# Mutating a nanobody against an N-acetyltransferase domain

A glycine-rich surface offers a binder little to grip except backbone, while an arginine calls for a partner that suits its charge. The site considered here, on an N-acetyltransferase domain-containing protein from Actinomycetes, presents both, together with a strand and an aromatic patch on a helix. The problem is to satisfy these different chemistries with the three binding loops (CDRs) of one nanobody.

Target sequence: MADVTVQDDPAQSRYDALLGGGLAGFAAYRLQPDAVVFTHTEVDPAFEGQGIGGALARGALDDVRARGLAVVPLCPFIRAWIERHPDYADLVRS

Starting nanobody: QVQLVESGGGLVQVGGSLRLSCVVSGSISDDYLIGWYRQAPGKRREMVADIYLDSDTNYAGSVKGRFTISRDNAKKTSYLQMNNVKPEDTGVYYCRLLSIYDYWGQGTQVTVSS

This is the structural model for those sequences.
């Protein structure tokens, strides 16, 4: 499995996935005082099939948890990811 | 433009087997979840199974041990192997692809007869 680094890019309001020094994808968000609203996830076609989407979901959700924030998953991929991985269900703002 | 085309539905007797296929056409620029949902008359559409990256599978409790989801990325095809089918498995089965967008197929009818 390729090593994917996921990091917050607040200047662009997204989490970036880096592979081999290149931007492989991102998960865009809007900030609220107590929550991160995930709106849109993209993976570069050149990196398709390498698990970039899953790495983004895991990395972004873990970071949001570490910050003590909630999640509003408007992005269909991240919403489905949370449904499959109930350990993240507690982050969803009700 | 992404299109999902299901096939393999039909009439099957209780205890029998049926294999559904979902072919993805068009360009997909993202990693994606692909799965199967079903809807019986008068009921809500429910998840049956989904798969991420060839081997990361998830199943509804009602189908565990009887149904198997797989995918062939070279053929851009997902399969749902339905074994030991029951009357409650009757319904329209939809292929769903979750990426940046949420795509649905048109559905294929599965009817389980006694």
């Amino acid at each position: 499995m390729a090593d994917v680094t996921v990091q917050d890019d607040p200047a662009q309001s997204r989490y970036d996935a880096l592979l081999g020094g290149g931007l492989a994808g991102f998960a865009a968000y809007r900030l609220q005082p107590d929550a991160v609203v995930f709106t849109h996830t993209e993976v570069d076609p050149a990196f398709e099939g390498q698990g970039i989407g899953g790495a983004l979901a895991r990395g972004a959700l873990d970071d949001v948890r570490a910050r003590g924030l909630a999640v509003v998953p408007l992005c269909p991929f991240i919403r489905a990811w949370i449904e499959r991985h109930p350990d993240y269900a507690d982050l969803v703002r009700s | 433009q992404v299109q999902l085309v299901e096939s393999g539905g039909g009439l099957v007797q209780v205890g029998g087997s049926l294999r559904l296929s979902c072919v993805v056409s068009g360009s997909i620029s993202d990693d994606y979840l692909i799965g199967w949902y079903r809807q019986a008359p008068g009921k809500r559409r429910e998840m049956v199974a989904d798969i991420y990256l060839d081997s990361d599978t998830n199943y509804a409790g009602s189908v565990k041990g009887r149904f198997t989801i797989s995918r062939d990325n070279a053929k851009k095809t997902s399969y749902l192997q339905m074994n030991n089918v029951k009357p409650e498995d009757t319904g329209v089965y939809y292929c769903r692809l979750l990426s940046i967008y949420d795509y649905w197929g048109q559905g294929t009818q599965v009817t389980v007869s006694s």

All structures and effects described here are computational predictions, and none has been confirmed by experiment. Residues are numbered sequentially along each chain, not by an antibody scheme. Every mutation is in the binder, and each step modifies and is compared with the current lead, initially the starting nanobody.

## Step 1: L53F + D56N

In CDR2, Leu53 lies against target Gly49 and Gly51, while Asp56 holds target Arg84 through a salt bridge and a backbone hydrogen bond. The pair of mutations is predicted to weaken binding greatly and is discarded. The variant has no reliable placement, so any explanation is inferred: asparagine forfeits the charge, and phenylalanine may crowd the glycines.

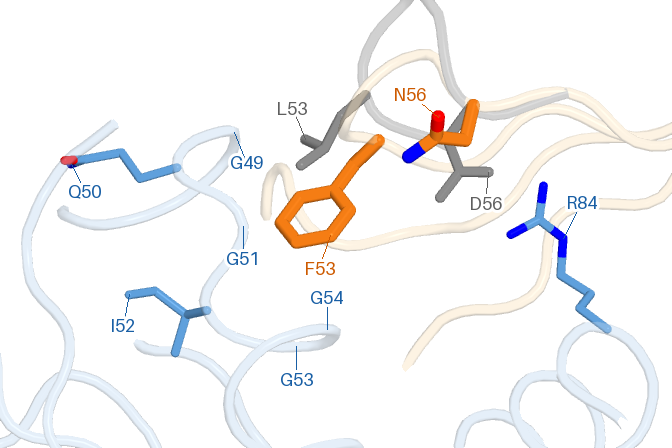
L53F + D56N overlaid on the earlier pose near target Gly49, Gly51 and Arg84, with old side chains gray, new ones orange and target residues blue. Throughout, dashed lines are the polar contacts of just the one model drawn; some don't hold up in repeat predictions, and the text doesn't count them.

## Step 2: S29T + S99Q

Ser29 in CDR1 rests on target Pro45, and Ser99 in CDR3 grazes target Pro76 and Phe77. Enlarging both is computed to be highly unfavorable, and the lead stands. The binding mode becomes uncertain, and the modest original contacts do not explain why.

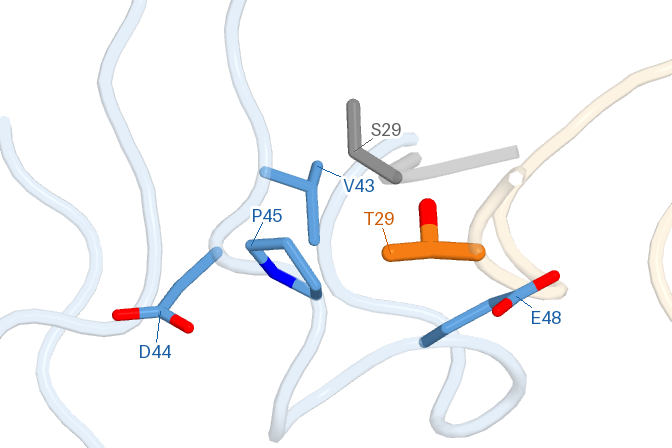
S29T superposed on the earlier pose beside target Val43, Pro45 and Glu48.

## Step 3: L33I + S55T

Leu33 in CDR1 sits against target Phe77, Ala80 and Arg84, whereas Ser55 in CDR2 has no persistent partner. These mutations are expected to help, and the variant becomes the current lead.

Ile33 keeps the same three partners, and Thr55 stays free of steady contact. Elsewhere in CDR1, Ser29 leaves target Pro45, Asp30 and Asp31 lose hydrogen bonds to the backbone of target Val43 and Gly49 respectively, and Asp30 approaches the like-charged target Glu48. The contacts do not account for the gain, though the new β-branched side chains may favor a different loop shape.

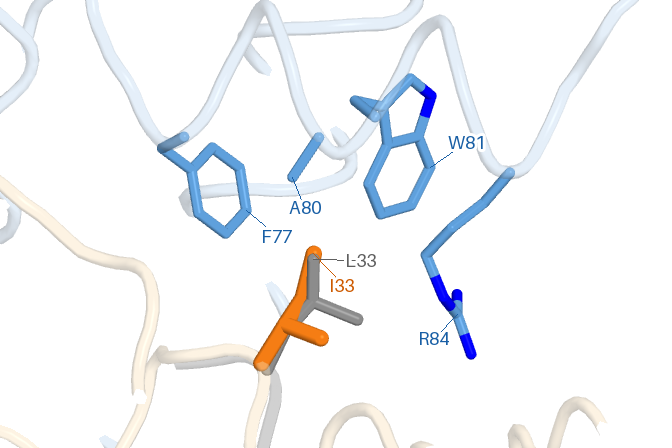
L33I among target Phe77, Ala80, Trp81 and Arg84.

## Step 4: D30W + D31Y

Asp30 now makes a backbone hydrogen bond to target Glu48, despite their shared charge. Asp31 touches target Val43 and Gly51 and hydrogen-bonds to the backbone of Ile52 and Gly53. Two aromatics here are predicted to weaken binding severely and are not retained. No dependable pose emerges, plausibly because large rings cannot replace a small carboxylate tucked against backbone.

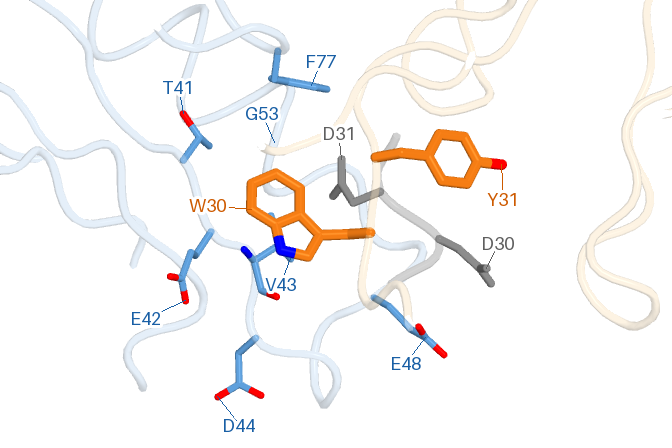
D30W + D31Y laid onto the earlier pose near target Val43, Glu48 and Gly53.

## Step 5: Y101K + D102G

Both CDR3 residues meet target Pro76, Tyr101 only faintly and Asp102 more fully. The substitution is expected to hurt badly, leaving the lead unchanged. The complex cannot be modelled with confidence, perhaps because the loop becomes more flexible and more positive near target Arg79.

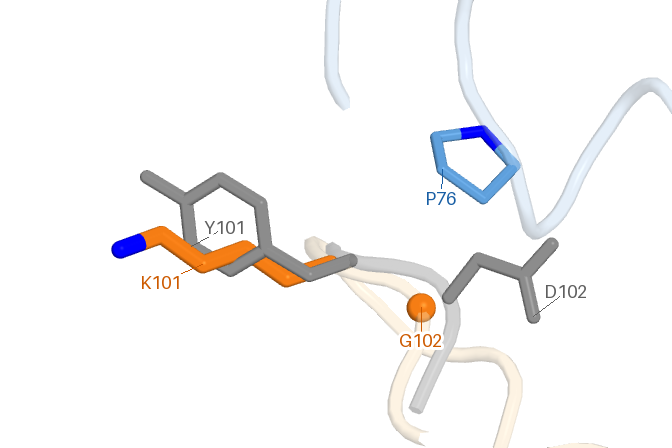
Y101K + D102G beside target Pro76.

## Step 6: Y52H + L53Y

Tyr52 in CDR2 hydrogen-bonds to the backbone of target Gly54 and nestles against Gly54, Phe77 and Trp81, while Leu53 covers target Gly49 and Gly51. The result is computed to be strongly unfavorable and is dropped. The variant's position is unresolved. Histidine is probably too short to serve both the backbone and the aromatic patch, and a ring at 53 may also fit poorly.

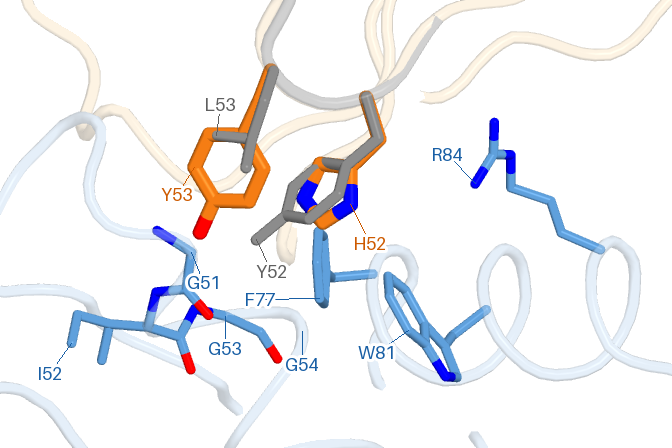
Y52H + L53Y overlaid on the earlier pose near target Gly51, Gly54, Phe77 and Trp81.

## Step 7: D30S + I100Q

Asp30 is still beside target Glu48, and Ile100 in CDR3 leans on the carboxylate-bearing target Glu42. These mutations are predicted to strengthen binding substantially, and both are carried forward.

Ser30 hydrogen-bonds to the backbone of target Thr41 and touches Glu42, while Gln100 lies against target His40. Removing a negative charge from an acidic neighborhood probably relieves repulsion, and glutamine may suit the polar strand better than isoleucine. Their contributions cannot be separated.

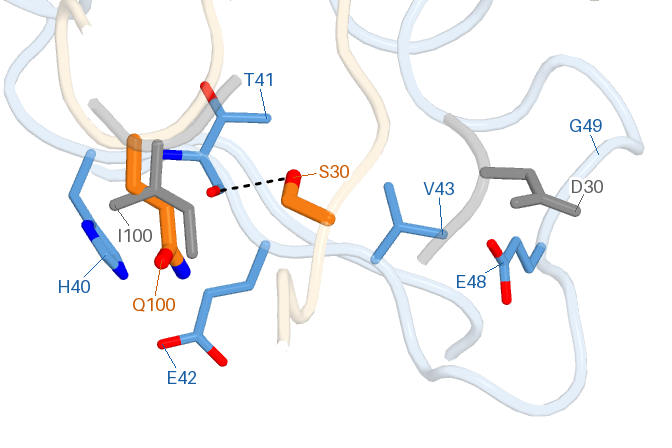
D30S + I100Q near target His40, Thr41, Glu42 and Glu48.

## Step 8: D50R + L53D

Asp50 in CDR2 forms a salt bridge with target Arg84, and Leu53 remains on the target's glycine loop. A large predicted weakening of binding rules this pair out. No credible pose is obtained. The charge reversal would set arginine against arginine, and aspartate at 53 would replace a nonpolar contact with a charge.

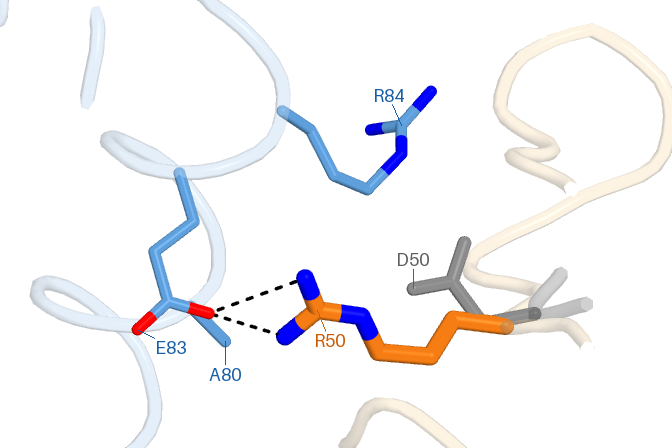
D50R near target Ala80, Glu83 and Arg84.

## Step 9: S30M + T57Y

Ser30 engages target Thr41 and Glu42, while Thr57 in CDR2 only brushes target Arg84. The change is expected to hurt and is set aside. Met30 reaches target Thr41, Val43 and Phe77 but lacks the hydrogen bond, Tyr57 remains marginal, and Asp102 loses its packing on target Pro76. Added nonpolar contact apparently does not repay these losses.

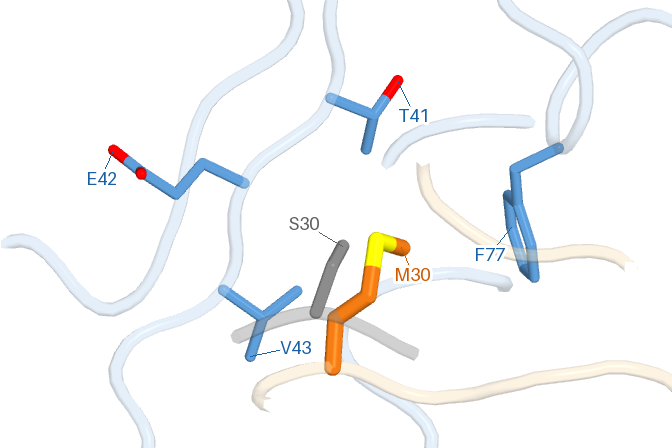
S30M beside target Thr41, Glu42, Val43 and Phe77.

## Step 10: L98D + Y101F

In CDR3, Leu98 covers target Pro76 and Ala80, and Tyr101 skims Pro76. This combination is computed to be very unfavorable, so the lead is kept.

Asp98 retains target Ala80 and gains a salt bridge to Arg79, but gives up Pro76, while Asp102 loses its own bridge to that arginine. Phe101 stays peripheral, and Ser30 gains a backbone hydrogen bond to target Glu48. The likely cost is that one salt bridge merely replaces another while hydrophobic cover is lost.

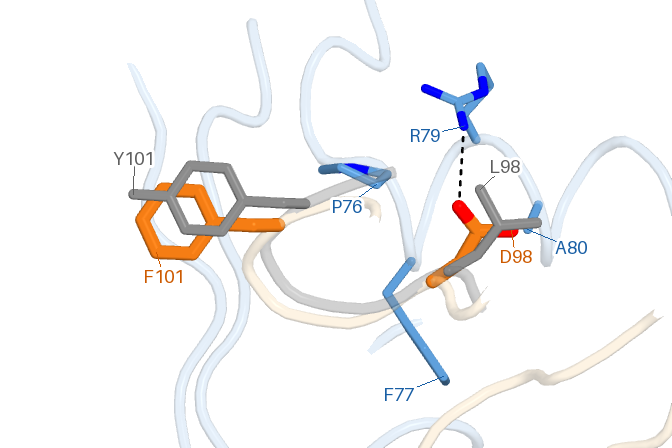
L98D + Y101F near target Pro76, Phe77, Arg79 and Ala80.

## Step 11: D31N + Q100V

Asp31 now fits among target Val43, Gly53 and Phe77, hydrogen-bonding to the Gly53 backbone, and Gln100 contacts target His40. Binding is predicted to weaken sharply, and neither mutation is kept. The pose is indeterminate. Asparagine preserves size, so the charge at 31 may matter, but valine at 100 could equally be responsible.

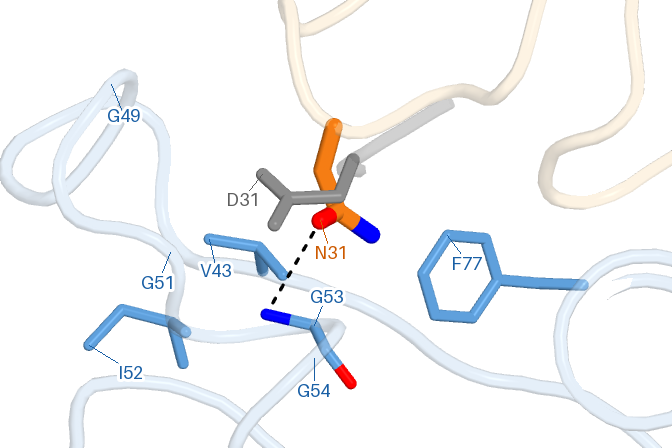
D31N among target Val43, Gly51, Gly53 and Phe77.

## Step 12: S30T + Y32M

Ser30 is bonded to the backbone of target Thr41, and its CDR1 neighbor Tyr32 scarcely reaches target Phe77. The pair is computed to be unfavorable and is rejected.

Thr30 leaves the strand and only grazes target Glu48 and Gly49, while Met32 stays marginal. Ser29 gains contact with target Glu48, and Asp31 touches and hydrogen-bonds to target Gly51. The loop seems to shift toward the glycines at the expense of its hold on the strand.

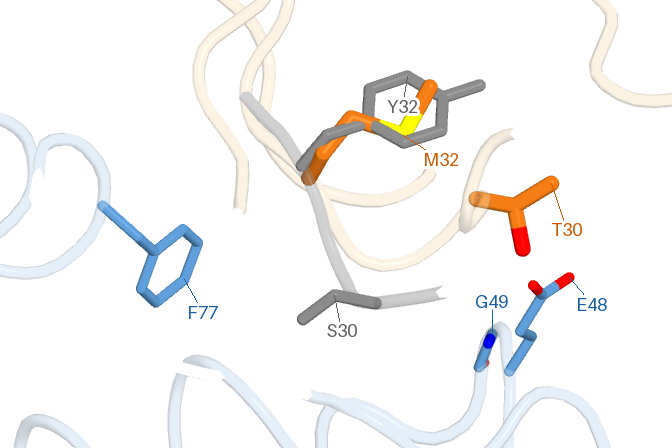
S30T + Y32M near target Glu48, Gly49 and Phe77, with the old binder laid onto the new pose.

## Step 13: S29K + D54E

Ser29 shares a backbone-to-backbone hydrogen bond with target Val43, whereas Asp54 in CDR2 makes no lasting contact. The mutations are predicted to strengthen binding and pass into the current lead. Lys29 preserves the same bond, and Glu54 finds no steady partner, so the contacts leave the improvement unexplained. Long-range attraction between lysine and the target's acidic residues is one possibility.

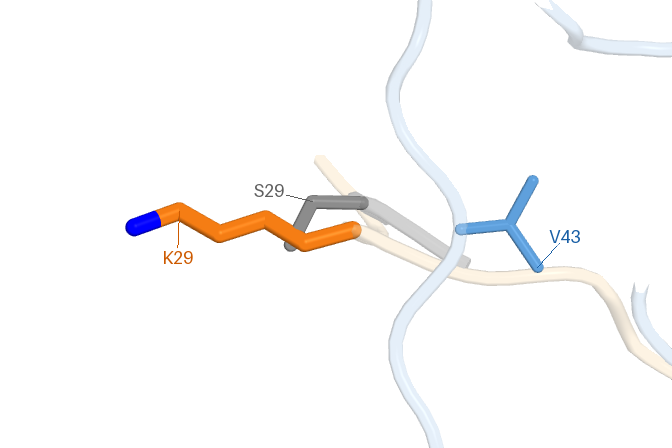
S29K beside target Val43.

## Step 14: Y32L + Y101L

Tyr32 and Tyr101 make only glancing contact with target Phe77 and Pro76, respectively. Replacing both is expected to hurt considerably, and the tyrosines stay. The leucines are just as peripheral, and Ser30 loses its contact with target Glu42. So small a change hardly explains the outcome; the rings may support the loops themselves.

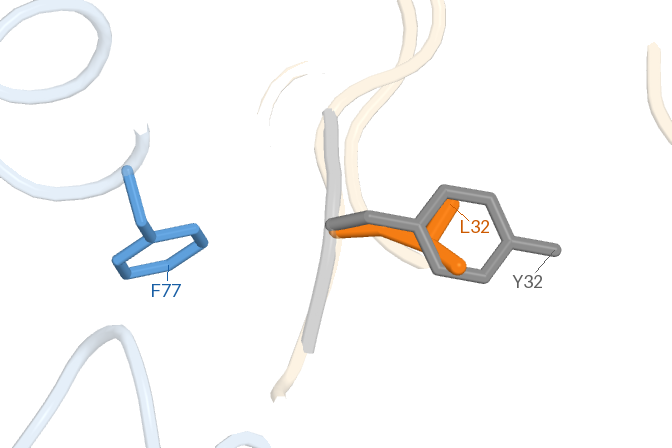
Y32L beside target Phe77.

## Step 15: I33V + I51V

Ile33 rests on target Phe77, Ala80 and Arg84, and Ile51 in CDR2 just reaches Arg84. Shortening both is computed to be markedly unfavorable, and the lead is unchanged. No trustworthy arrangement is found. Removing a carbon from each could loosen packing at the interface or within the nanobody.

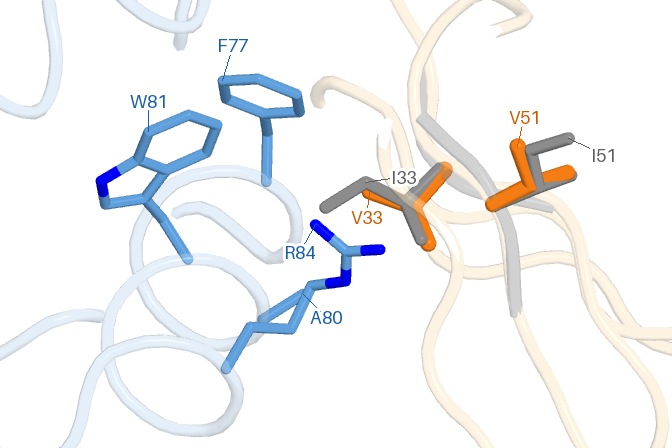
I33V + I51V superposed on the earlier pose near target Phe77, Ala80 and Arg84.

## Step 16: I33V + S99D

Ile33 occupies the same helical patch, and Ser99 now has a backbone-to-backbone hydrogen bond with target Phe77. This variant is predicted to weaken binding greatly and goes no further. Val33 and Asp99 both retain their predecessors' contacts, which therefore offer no explanation. Looser packing or a partly buried charge might contribute.

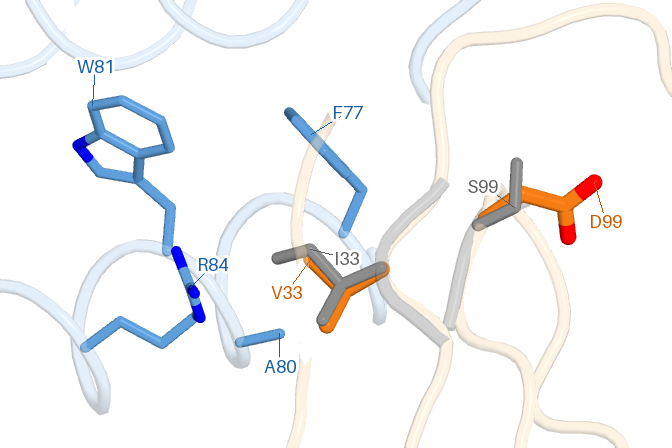
I33V + S99D near target Phe77, Ala80, Trp81 and Arg84.

## Step 17: D56G + L98A

Asp56 pairs with target Arg84, and Leu98 spans target Pro76 and Ala80. The two truncations are expected to hurt severely and are abandoned.

Gly56 keeps the backbone hydrogen bond but not the salt bridge, and Ala98 reaches only Pro76 on the target. Lys29 and Ser30 lose their contacts with the target strand. Ile33 gains target Trp81 and binder Arg96 bridges to target Glu83, but these evidently do not compensate for what looks like a shift of the whole binder.

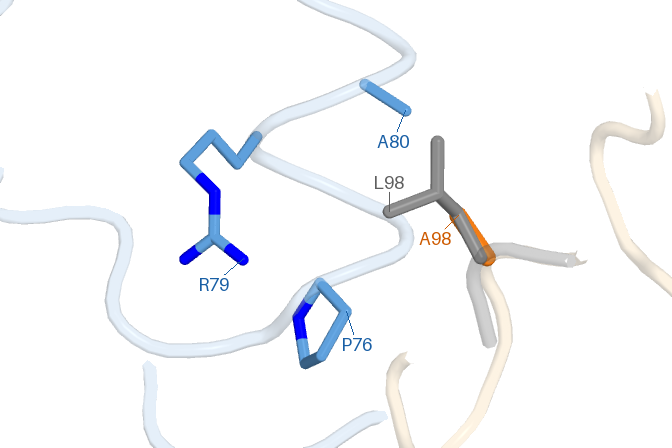
L98A near target Pro76, Arg79 and Ala80.

## Step 18: I33V + Q100E

Ile33 contacts target Phe77, Ala80 and Arg84, while Gln100 now only skirts target His40, Thr41, Glu42 and Pro76. The outcome is computed to be strongly unfavorable, and the lead stands.

Val33 keeps its partners. Glu100 settles on target His40 but brings its charge close to Glu42, with which Ser30 loses contact. Repulsion is a plausible cause, although every variant containing Val33 fares badly and that mutation is never tested alone.

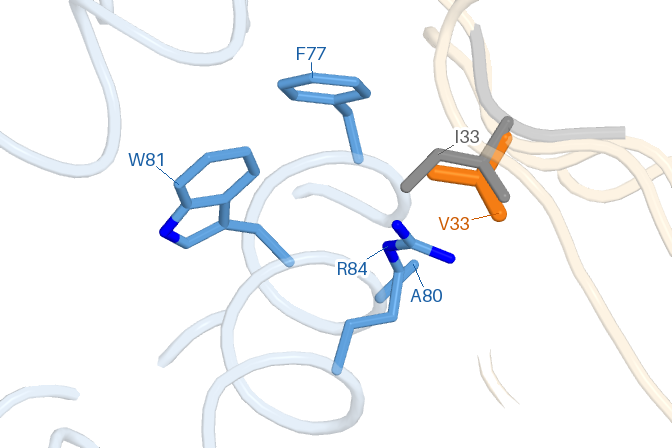
I33V among target Phe77, Ala80, Trp81 and Arg84.

## The resulting design

The best design is the lead from step 13, carrying S29K + D30S + L33I + D54E + S55T + I100Q. Its interface is modelled with confidence, and it is predicted to bind much more strongly than the starting nanobody.

Final nanobody: QVQLVESGGGLVQVGGSLRLSCVVSGSIKSDYIIGWYRQAPGKRREMVADIYLETDTNYAGSVKGRFTISRDNAKKTSYLQMNNVKPEDTGVYYCRLLSQYDYWGQGTQVTVSS

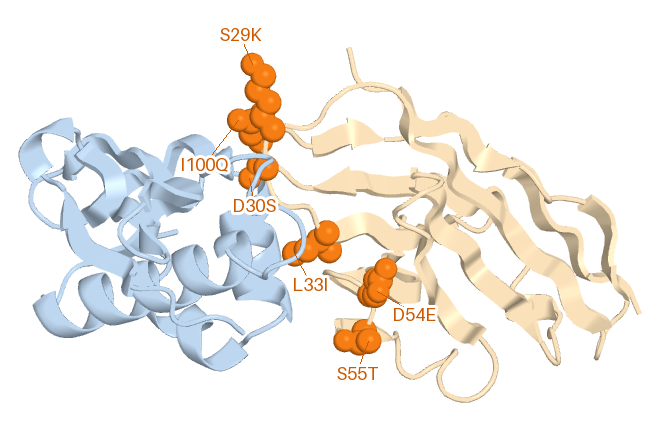
The whole final complex, with the target pale blue, the binder pale orange and side chains that differ from the start shown as orange spheres.

## What the target wants from a binder

Because the mutations come in pairs, preferences at single positions remain inferences. Along the target's strand, the predictions favor a backbone hydrogen bond from binder position 29, a small neutral serine at 30 and a neutral polar glutamine at 100. At the target's glycine-rich segment, they favor Asp31 and Tyr52 as backbone partners, with Leu53 lying alongside.

On the helix bearing target Pro76, Phe77 and Ala80, the predictions favor full-sized aliphatic side chains, binder Ile33 and Leu98, with a backbone bond from Ser99. The target's arginines are met by acids: binder Asp50 and Asp56 for Arg84, and Asp102 for Arg79.

The predictions disfavor variants that remove these salt bridges, put acids near target Glu42 or Glu48, place rings at binder positions 30, 31 or 53, or shorten 33 or 98. They also favor keeping binder Tyr32 and Tyr101, although both make little contact with the target.